How does a nanobody hold a surface where greasy and charged groups sit side by side? This site on an integrase from Paracoccaceae mixes phenylalanines and isoleucines with acidic and amide side chains. Covering the hydrophobic groups releases water, but any polar group buried along with them needs a new partner. All structures and binding effects here are computed estimates that await experimental confirmation.

The target sequence is: MTKLNDSQLRKLKPTEKTQKIGDGLGLTFVLKPNGSRYWHFNYRWYGKQRTISFGTYPETSLKSARDQRTEAREFLAQKIDPSAERKNSNLAAREAEIAKVRADVHLEELNAD

The starting nanobody, numbered sequentially along its chain, is: QVQLVESGGGLVQPGRSLRLSCAASGYDISKKASAWYRQAPGKQRELVASIWRSGLKLYADSVKGRFTISRDNGKNTVYLQMNSLKPEDTAVYYCNVDRGKYWGQGTQVTVSS

The predicted pose of the binder on its target:
């Protein structure tokens, strides 16, 4: 994969179609026809495609977007959905993770001294 | 011996505001993500808001524009400002740090006329 740099990002111009340019490991720069520029983090969650917005460019810099990609991938490594909104396809995974966390909290309360 | 103590819950009328606090001890909240979850009677616990190590804030669609998560690292405290409260916001609210690892005991929020 080709890594982005700020020169490339500044030189991109809008077209009639949305342009999506990857920086690898799920991070994508999005340029809309209306000139809107922003960052997406794309990932799969139990077979479903999911997307988080990391905000607009240049308010979210390339460095900041990469740092946020790293943090999102830390969530995924722990099998925790980094996104706040997931209803149907993610329900079983969220329930299992929440139940595990609740069990750990209960154990801590019983053993707290 | 990590402890999270939520406060700020209560009974309020629709349209009013509450501010929840989660004071942490035995854990430095600047190191990992923090979050607020809620659970209404007969419903599954759901993520309301999270604030990442990077400062990225994410919200459930149902609270976006009304709730604000924040933290004060100097006070080791996470906050949830809840504006324009609705009856459907009624739930026990739980503080969580370290991506599901540590949980508070919860604080009740009731929105009723």
């Amino acid at each position: 994969m080709t890594k982005l740099n700020d020169s490339q990002l500044r030189k991109l111009k809008p077209t009639e179609k949305t342009q999506k340019i990857g920086d690898g490991l799920g991070l994508t720069f999005v340029l809309k026809p209306n000139g809107s520029r922003y960052w997406h983090f794309n990932y799969r969650w139990y077979g479903k495609q999911r997307t988080i917005s990391f905000g607009t460019y240049p308010e979210t810099s390339l460095k900041s977007a990469r740092d946020q990609r790293t943090e999102a991938r830390e969530f995924l490594a722990q099998k925790i959905d980094p996104s706040a909104e997931r209803k149907n396809s993610n329900l079983a995974a969220r329930e299992a993770e929440i139940a595990k966390v609740r069990a750990d909290v209960h154990l801590e309360e019983l053993n707290a001294d | 011996q990590v402890q999270l103590v939520e406060s700020g819950g209560g009974l309020v009328q629709p349209g009013r505001s509450l501010r929840l606090s989660c004071a942490a001890s035995g854990y430095d909240i600047s190191k990992k993500a923090s979050a607020w979850y809620r659970q209404a009677p007969g419903k599954q616990r759901e993520l309301v808001a999270s604030i990442w190590r990077s400062g990225l804030k994410l919200y459930a669609d149902s609270v976006k524009g009304r709730f604000t998560i924040s933290r004060d690292n100097g006070k080791n405290t996470v906050y949830l400002q809840m504006n324009s409260l609705k009856p459907e916001d009624t739930a026990v609210y739980y503080c969580n740090v370290d991506r599901g690892k540590y949980w508070g005991q919860g604080t009740q929020v009731t929105v009723s006329s």

At the outset, binder Trp52 in CDR2 lies among target Ile52, Phe54, Glu71, Ala72, Phe75 and Pro82, while binder Ala33 in CDR1 rests against Phe75. Each mutant is built on the current lead and compared with it.

Binder Arg99, in CDR3, forms a salt bridge with target Glu74, leans on Phe75 and hydrogen-bonds to Gln78. Does Arg99Tyr compromise recognition of the target?

No, predicted recognition improves, and this mutant becomes the current lead. The binder shifts, and Tyr99 lies against target Glu71, Glu74 and Phe75, hydrogen-bonding to Glu71. A ring with a polar tip probably suits this partly greasy, partly acidic helix.

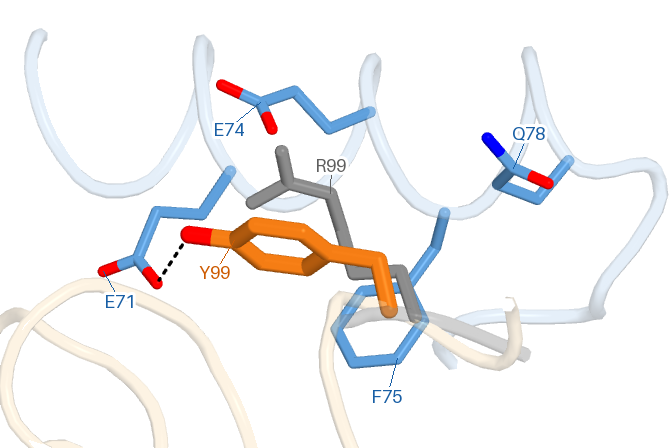
Arg99Tyr beside target Glu71, Glu74, Phe75 and Gln78, with the old side chain gray, the new one orange and target residues blue. In every panel, a dashed line is a polar contact in that particular model; the discussion ignores those that don't recur across predictions.

In CDR2, Ser54 hydrogen-bonds to target Glu71, Leu56 contacts target Phe54 and Gln68, and Leu58 grazes target Pro82 and Ala84. Does Ser54Gly/Leu56Ile/Leu58Phe send binding up, down or nowhere?

Sharply down, by prediction, and no reliable binding position emerges. Glycine removes a hydroxyl and loosens the backbone, but its effect cannot be separated from the others.

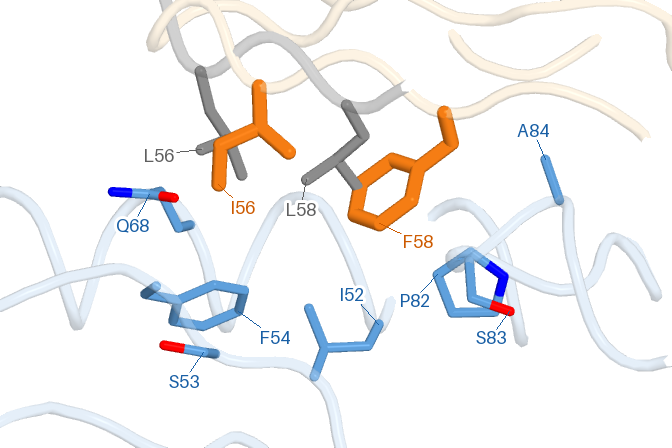
Leu58Phe and Leu56Ile near target Ile52, Phe54, Gln68 and Pro82.

Binder Leu56 meets target Phe54 and Gln68, Tyr59 brushes target Ala84, and Tyr99 covers target Glu71, Glu74 and Phe75. Would Leu56Lys/Tyr59His/Tyr99Met hurt the binder's grip?

Yes, it is expected to weaken greatly, and the binder's placement becomes uncertain. A charge beside target Phe54 and the loss of the Tyr99 ring are both plausible causes.

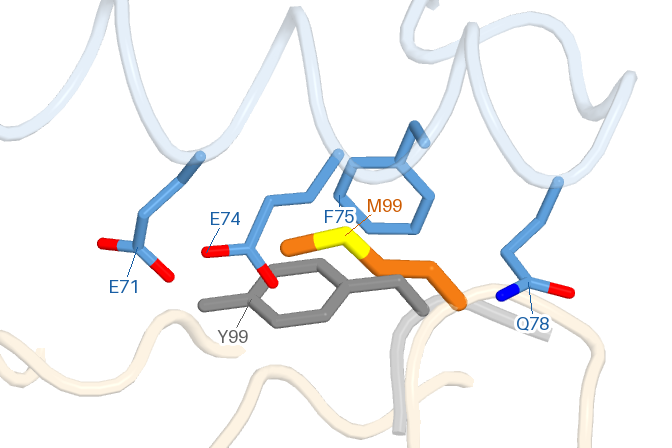
Tyr99Met near target Glu71, Glu74, Phe75 and Gln78.

Binder Lys32, in CDR1, skims target Glu74, Tyr59 skims target Ala84, and Tyr99 bonds to target Glu71. Does Lys32His/Tyr59Ile/Tyr99Arg compromise recognition?

Yes, predicted recognition suffers badly. In a shifted pose, His32 finds no steady partner and Ile59 only grazes target Glu85. Arg99 regains its salt bridge with target Glu74 but leaves Glu71, which likely undoes the earlier gain.

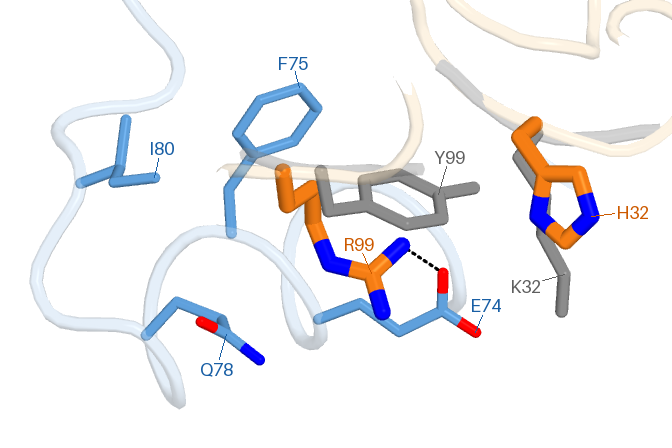
Tyr99Arg and Lys32His with target Glu74, Phe75, Gln78 and Ile80.

Binder Arg53, in CDR2, makes a backbone hydrogen bond to target Glu71, Tyr99 also bonds to Glu71, and Lys101 lightly touches target Gln78. Up, down or flat: how does Arg53Tyr/Tyr99Glu/Lys101Thr affect binding?

Far down in the prediction, with no dependable pose. Removing positive charges while bringing a carboxylate toward target Glu71 and Glu74 probably causes repulsion.

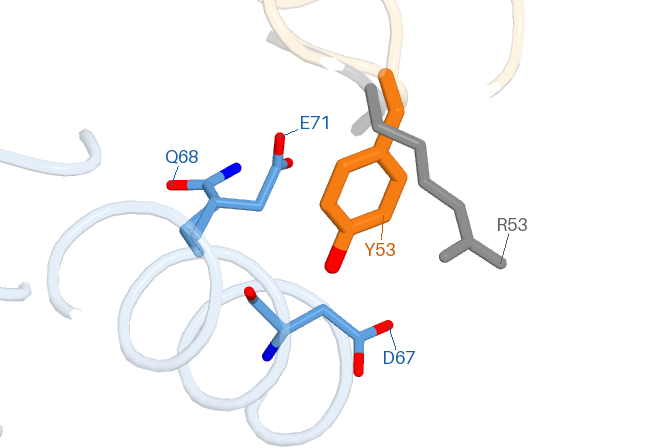
Arg53Tyr near target Asp67, Gln68 and Glu71.

Binder Ser54 and Tyr99 both hydrogen-bond to target Glu71. Would Ser54Met/Tyr99Arg hurt the grip?

Yes, modelled binding is much weaker. The binder moves, Met54 settles against target Asp67 and Gln68, and Arg99 pairs with target Glu74. Neither bonds to Glu71, which may leave that carboxylate short of partners.

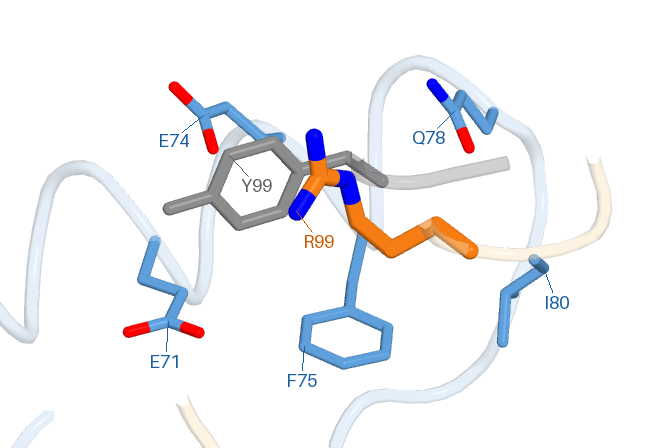
Tyr99Arg among target Glu71, Glu74, Phe75, Gln78 and Ile80.

Binder Ser54 bonds to target Glu71 through both side chain and backbone, while Leu56 touches target Phe54 and Gln68. Does Ser54Thr/Leu56Phe compromise recognition?

No, computed recognition improves, and both mutations enter the current lead. As the pose adjusts, Thr54 keeps the backbone bond, rests against target Asp67 and Gln68, and hydrogen-bonds to Gln68. Phe56 extends its reach to target Ile52. Both seem to fill their spaces better, though this mutant cannot divide the credit.

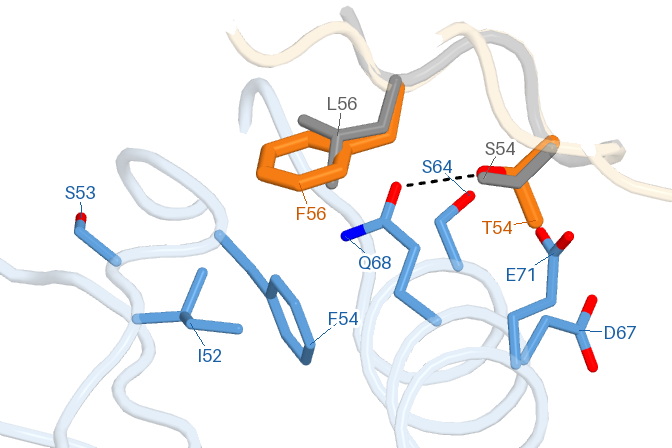
Ser54Thr and Leu56Phe with target Ile52, Phe54, Asp67, Gln68 and Glu71.

Binder Asp28 in CDR1, Lys57 in CDR2 and Asp98 in CDR3 have no steady contact with the target. Is binding up, down or flat with Asp28Thr/Lys57Leu/Asp98Asn?

Up, by prediction, and all three are carried forward. The new residues make no steady contact either, although binder Thr54 gains a side-chain hydrogen bond to target Glu71. Shedding net negative charge near an acidic site may help, but direct contacts do not explain the gain.

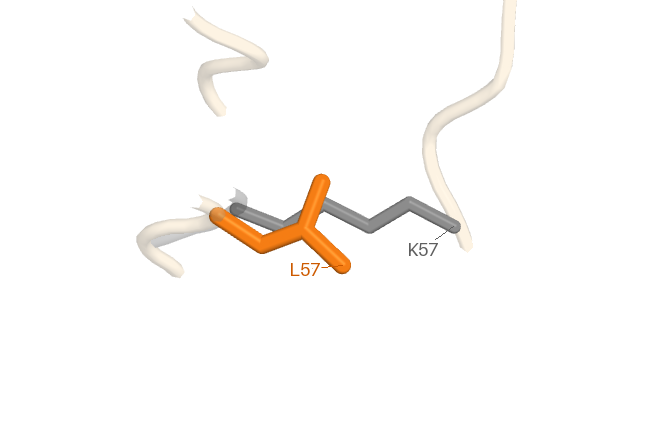
Lys57Leu, with no target residue close enough to be drawn.

Binder Arg53 now forms a salt bridge with target Asp67, Tyr99 bonds to target Glu71, and Gly100 brushes target Ile80. Would Arg53His/Tyr99Phe/Gly100Tyr loosen the binder's hold?

Yes, a large loss is predicted, and no trustworthy pose is found. The missing charge, the missing hydroxyl and the added bulk could each contribute.

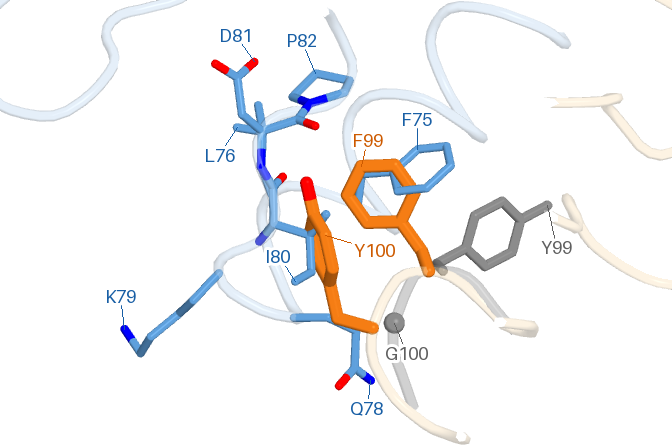
Tyr99Phe and Gly100Tyr near target Phe75, Gln78, Ile80 and Pro82.

Binder Leu57 makes no lasting target contact, whereas Tyr99 lies along target Glu71, Glu74 and Phe75. Does Leu57Ser/Tyr99Trp compromise recognition?

Yes, severely, in the model. Ser57 stays unengaged, while Trp99 meets target Glu74, Phe75 and Ile80 but misses Glu71. The binder shifts, and its Trp52 and Thr54 lose contacts with target Gln68, suggesting that the larger ring displaces CDR2.

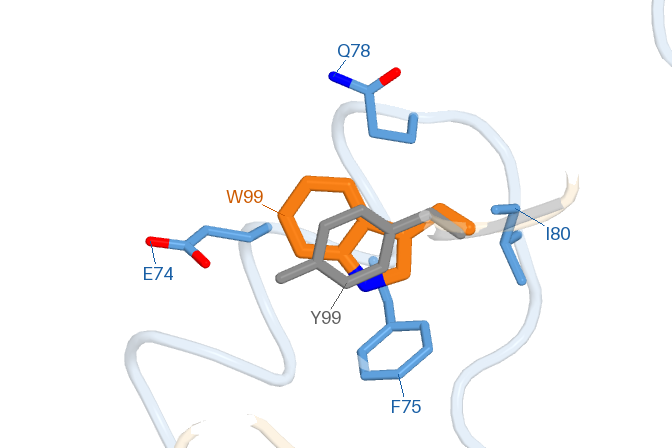
Tyr99Trp beside target Glu74, Phe75, Gln78 and Ile80.

Binder Thr54 bonds to target Gln68 and Glu71, Phe56 spans target Ile52, Phe54 and Gln68, and Gly100 grazes target Ile80. Which way does Thr54Tyr/Phe56Tyr/Gly100Val move binding, if at all?

Steeply down, according to the prediction, with no clear docking position. Every mutation adds bulk, so crowding is a reasonable guess.

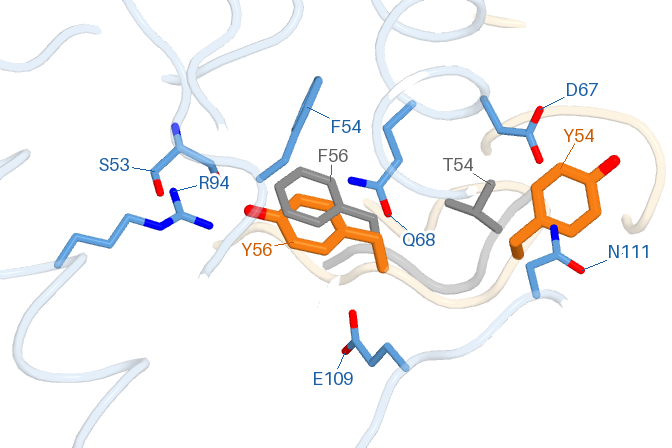
Phe56Tyr and Thr54Tyr near target Ser53, Phe54, Asp67 and Gln68.

Binder Leu58 only lightly touches target Ile52, Pro82 and Ser83. Would Leu58Arg hurt the grip?

Yes, predicted binding weakens greatly. Arg58 presses against target Ile52 and the pose changes, breaking the links from binder Arg53 to target Asp67 and from Thr54 to target Gln68. A long, charged side chain seems ill suited to this largely nonpolar edge.

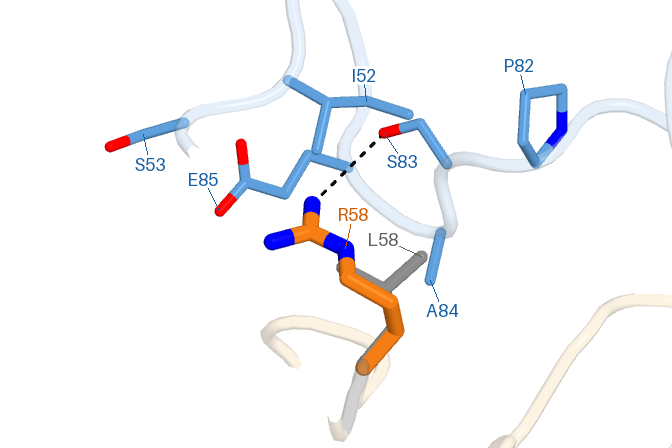
Leu58Arg with target Ile52, Pro82, Ser83 and Ala84.

Binder Arg53 pairs with target Asp67 and bonds through its backbone to Glu71, while Phe56 covers target Ile52, Phe54 and Gln68. Does Arg53Ile/Phe56Tyr compromise recognition?

Yes, computed recognition declines. In the altered pose, Ile53 keeps the backbone bond but cannot form the salt bridge. Tyr56 hydrogen-bonds to the backbone of target Ser53 and leaves Ile52. The new bond apparently does not repay these losses.

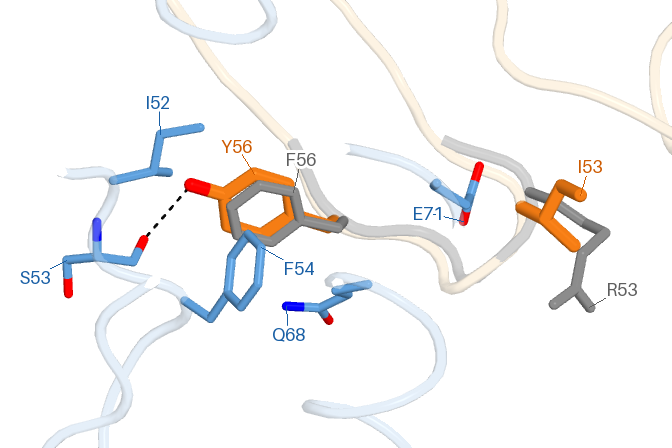
Phe56Tyr and Arg53Ile with target Ile52, Ser53, Phe54, Gln68 and Glu71.

Binder Ala33 touches target Phe75, Phe56 reaches target Ile52, and Tyr99 bonds to target Glu71. Up, down or flat: what does Ala33Pro/Phe56Tyr/Tyr99Met do to binding?

Down by a wide predicted margin. The binder shifts, with Pro33 still against target Phe75, Tyr56 again trading target Ile52 for the Ser53 backbone, and Met99 contacting target Glu74, Phe75 and Gln78. Losing the hold on Glu71 and Ile52 probably contributes.

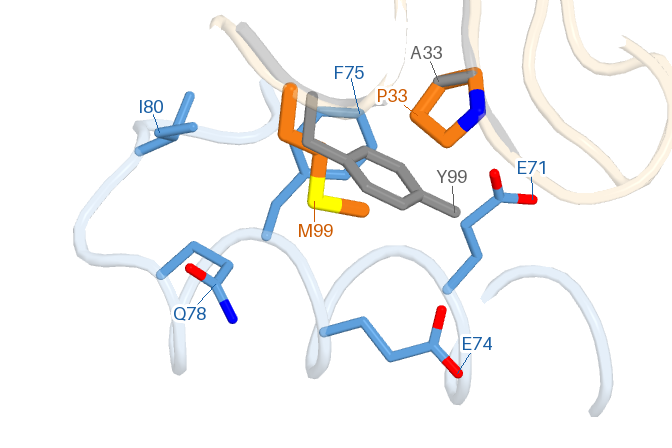
Tyr99Met and Ala33Pro near target Glu71, Glu74, Phe75 and Gln78.

Binder Tyr99 rests on target Glu71, Glu74 and Phe75, hydrogen-bonding to Glu71. Would Tyr99His weaken the binder's hold?

Yes, binding is expected to weaken. His99 touches the same residues and bonds to both glutamates, and binder Lys32 gains a salt bridge with Glu74, although Thr54 loses its side-chain bond to Glu71. The contacts alone do not explain the drop, but the smaller, more polar ring may cover Phe75 less well.

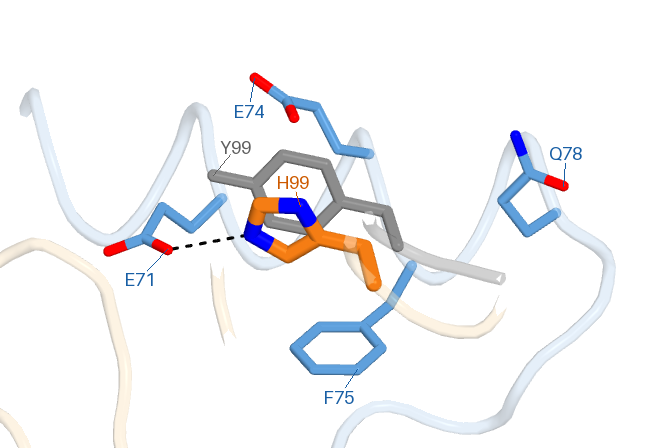
Tyr99His beside target Glu71, Glu74, Phe75 and Gln78.

Binder Phe56 lies across target Ile52, Phe54 and Gln68. Does Phe56Val compromise recognition?

Yes, predicted recognition falls. Val56 reaches only Gln68, and as the binder moves, its Trp52 and Thr54 lose contacts with that residue. Valine is probably too short to cover the hydrophobic patch on the target's strand.

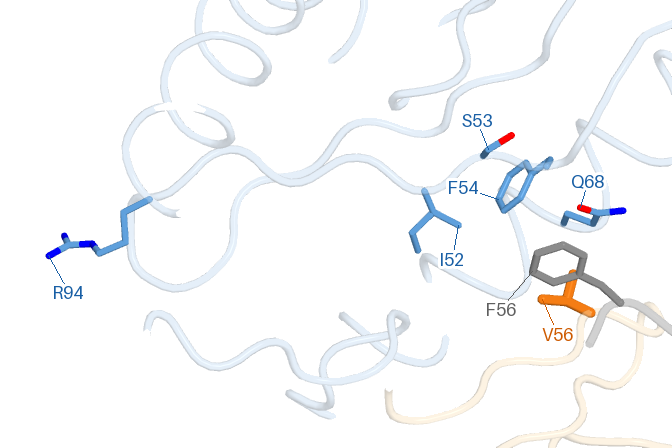
Phe56Val near target Ile52, Phe54 and Gln68.

Binder Phe56 covers target Ile52, Phe54 and Gln68, and Gly100 sits at the fringe of target Ile80. Does Phe56Leu/Gly100Arg move binding up or down, or leave it flat?

Well down, in the prediction. Leu56 loses target Ile52, while Arg100 leans on Ile80. The pose shifts, costing CDR2 its salt bridge to target Asp67 and its hydrogen bond to Gln68. Thinner coverage at 56 and extra bulk at 100 may both matter.

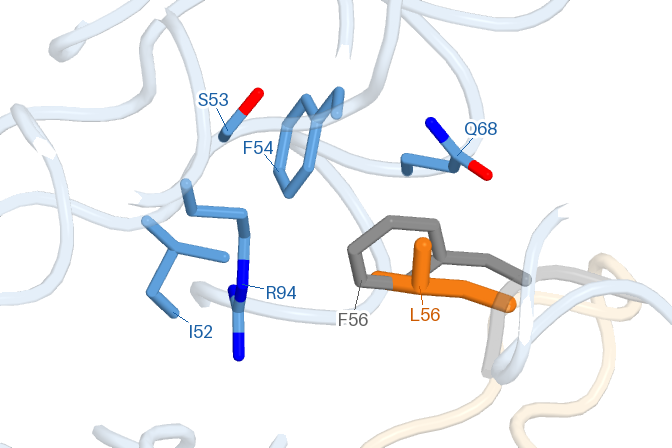
Phe56Leu near target Ile52, Phe54 and Gln68.

Binder Phe56 contacts target Ile52, Phe54 and Gln68, while Leu57 has no steady partner. Would Phe56Ile/Leu57Phe hurt the grip?

Yes, modelled binding weakens. Phe57 remains unengaged, Ile56 keeps target Phe54 and Gln68 but misses Ile52, and binder Trp52 and Thr54 again lose links to Gln68. Hydrophobicity without the ring's reach appears insufficient.

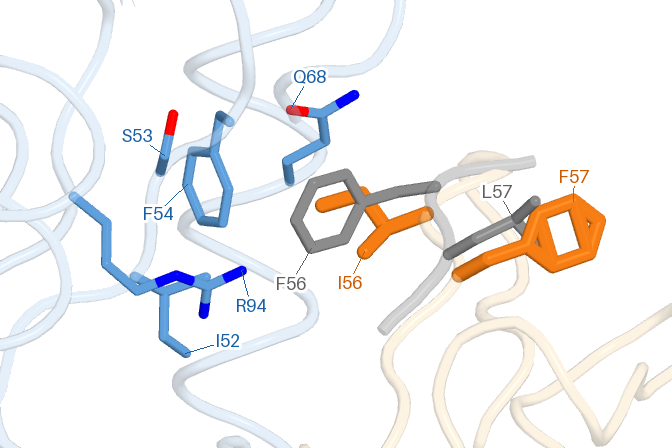
Phe56Ile and Leu57Phe near target Ile52, Phe54 and Gln68.

The ring of binder Phe56 sits against target Ile52, Phe54 and Gln68. Does Phe56Trp compromise recognition?

Yes, predicted recognition drops sharply, and the binder can no longer be placed reliably. The indole may be too large for the space that phenylalanine fills.

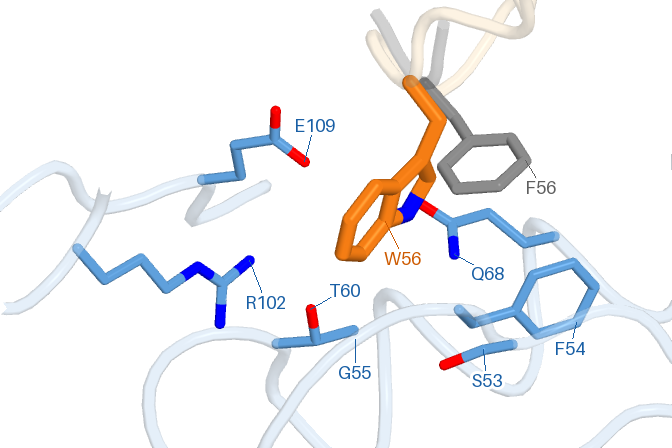
Phe56Trp near target Ser53, Phe54 and Gln68.

The best design overall carries Asp28Thr/Ser54Thr/Leu56Phe/Lys57Leu/Asp98Asn/Arg99Tyr. It has a confidently modelled interface and is predicted to bind far better than the starting nanobody.

Its sequence is: QVQLVESGGGLVQPGRSLRLSCAASGYTISKKASAWYRQAPGKQRELVASIWRTGFLLYADSVKGRFTISRDNGKNTVYLQMNSLKPEDTAVYYCNVNYGKYWGQGTQVTVSS

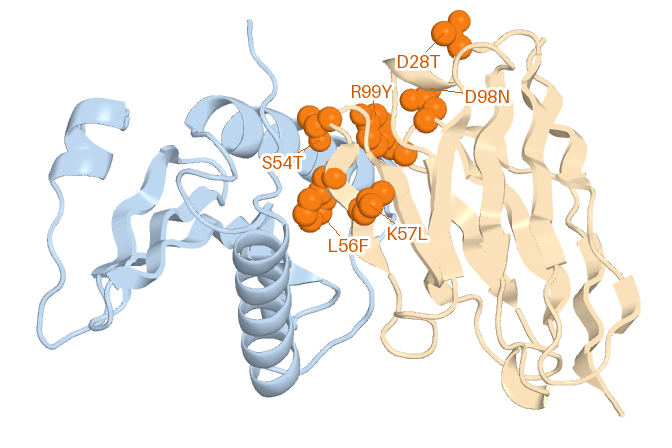
The final complex, with the target pale blue, the binder pale orange and the side chains that differ from the start as orange spheres.

What, then, does this target want from a binder? The predictions favor well-fitted aromatic rings bordered by hydrogen-bond donors. Binder Trp52, never varied here, lies at the center against target Phe54, Gln68, Glu71, Ala72, Phe75 and Pro82, with Ala33 also meeting Phe75. Position 56 does best with phenylalanine, which reaches target Ile52 as well as Phe54 and Gln68. Position 99 does best with tyrosine, which covers target Phe75 and bonds to Glu71.

Around these rings, the favored design has a small hydroxyl side chain, threonine, at 54 to bond with target Gln68 and Glu71. Binder Arg53 pairs with target Asp67, and framework Asp61 with target Arg86. Neutral residues at 28, 57 and 98 help as a group, for uncertain reasons.

The predictions argue against smaller side chains or tryptophan at 56, arginine at 58, and arginine or histidine at 99. Bulk at 54 or 100, tyrosine at 56, an acid at 99 and the loss of Arg53 also look unfavorable, though these appear only alongside other mutations. An added salt bridge or hydrogen bond is not enough to improve predicted binding here if the rings fit less well.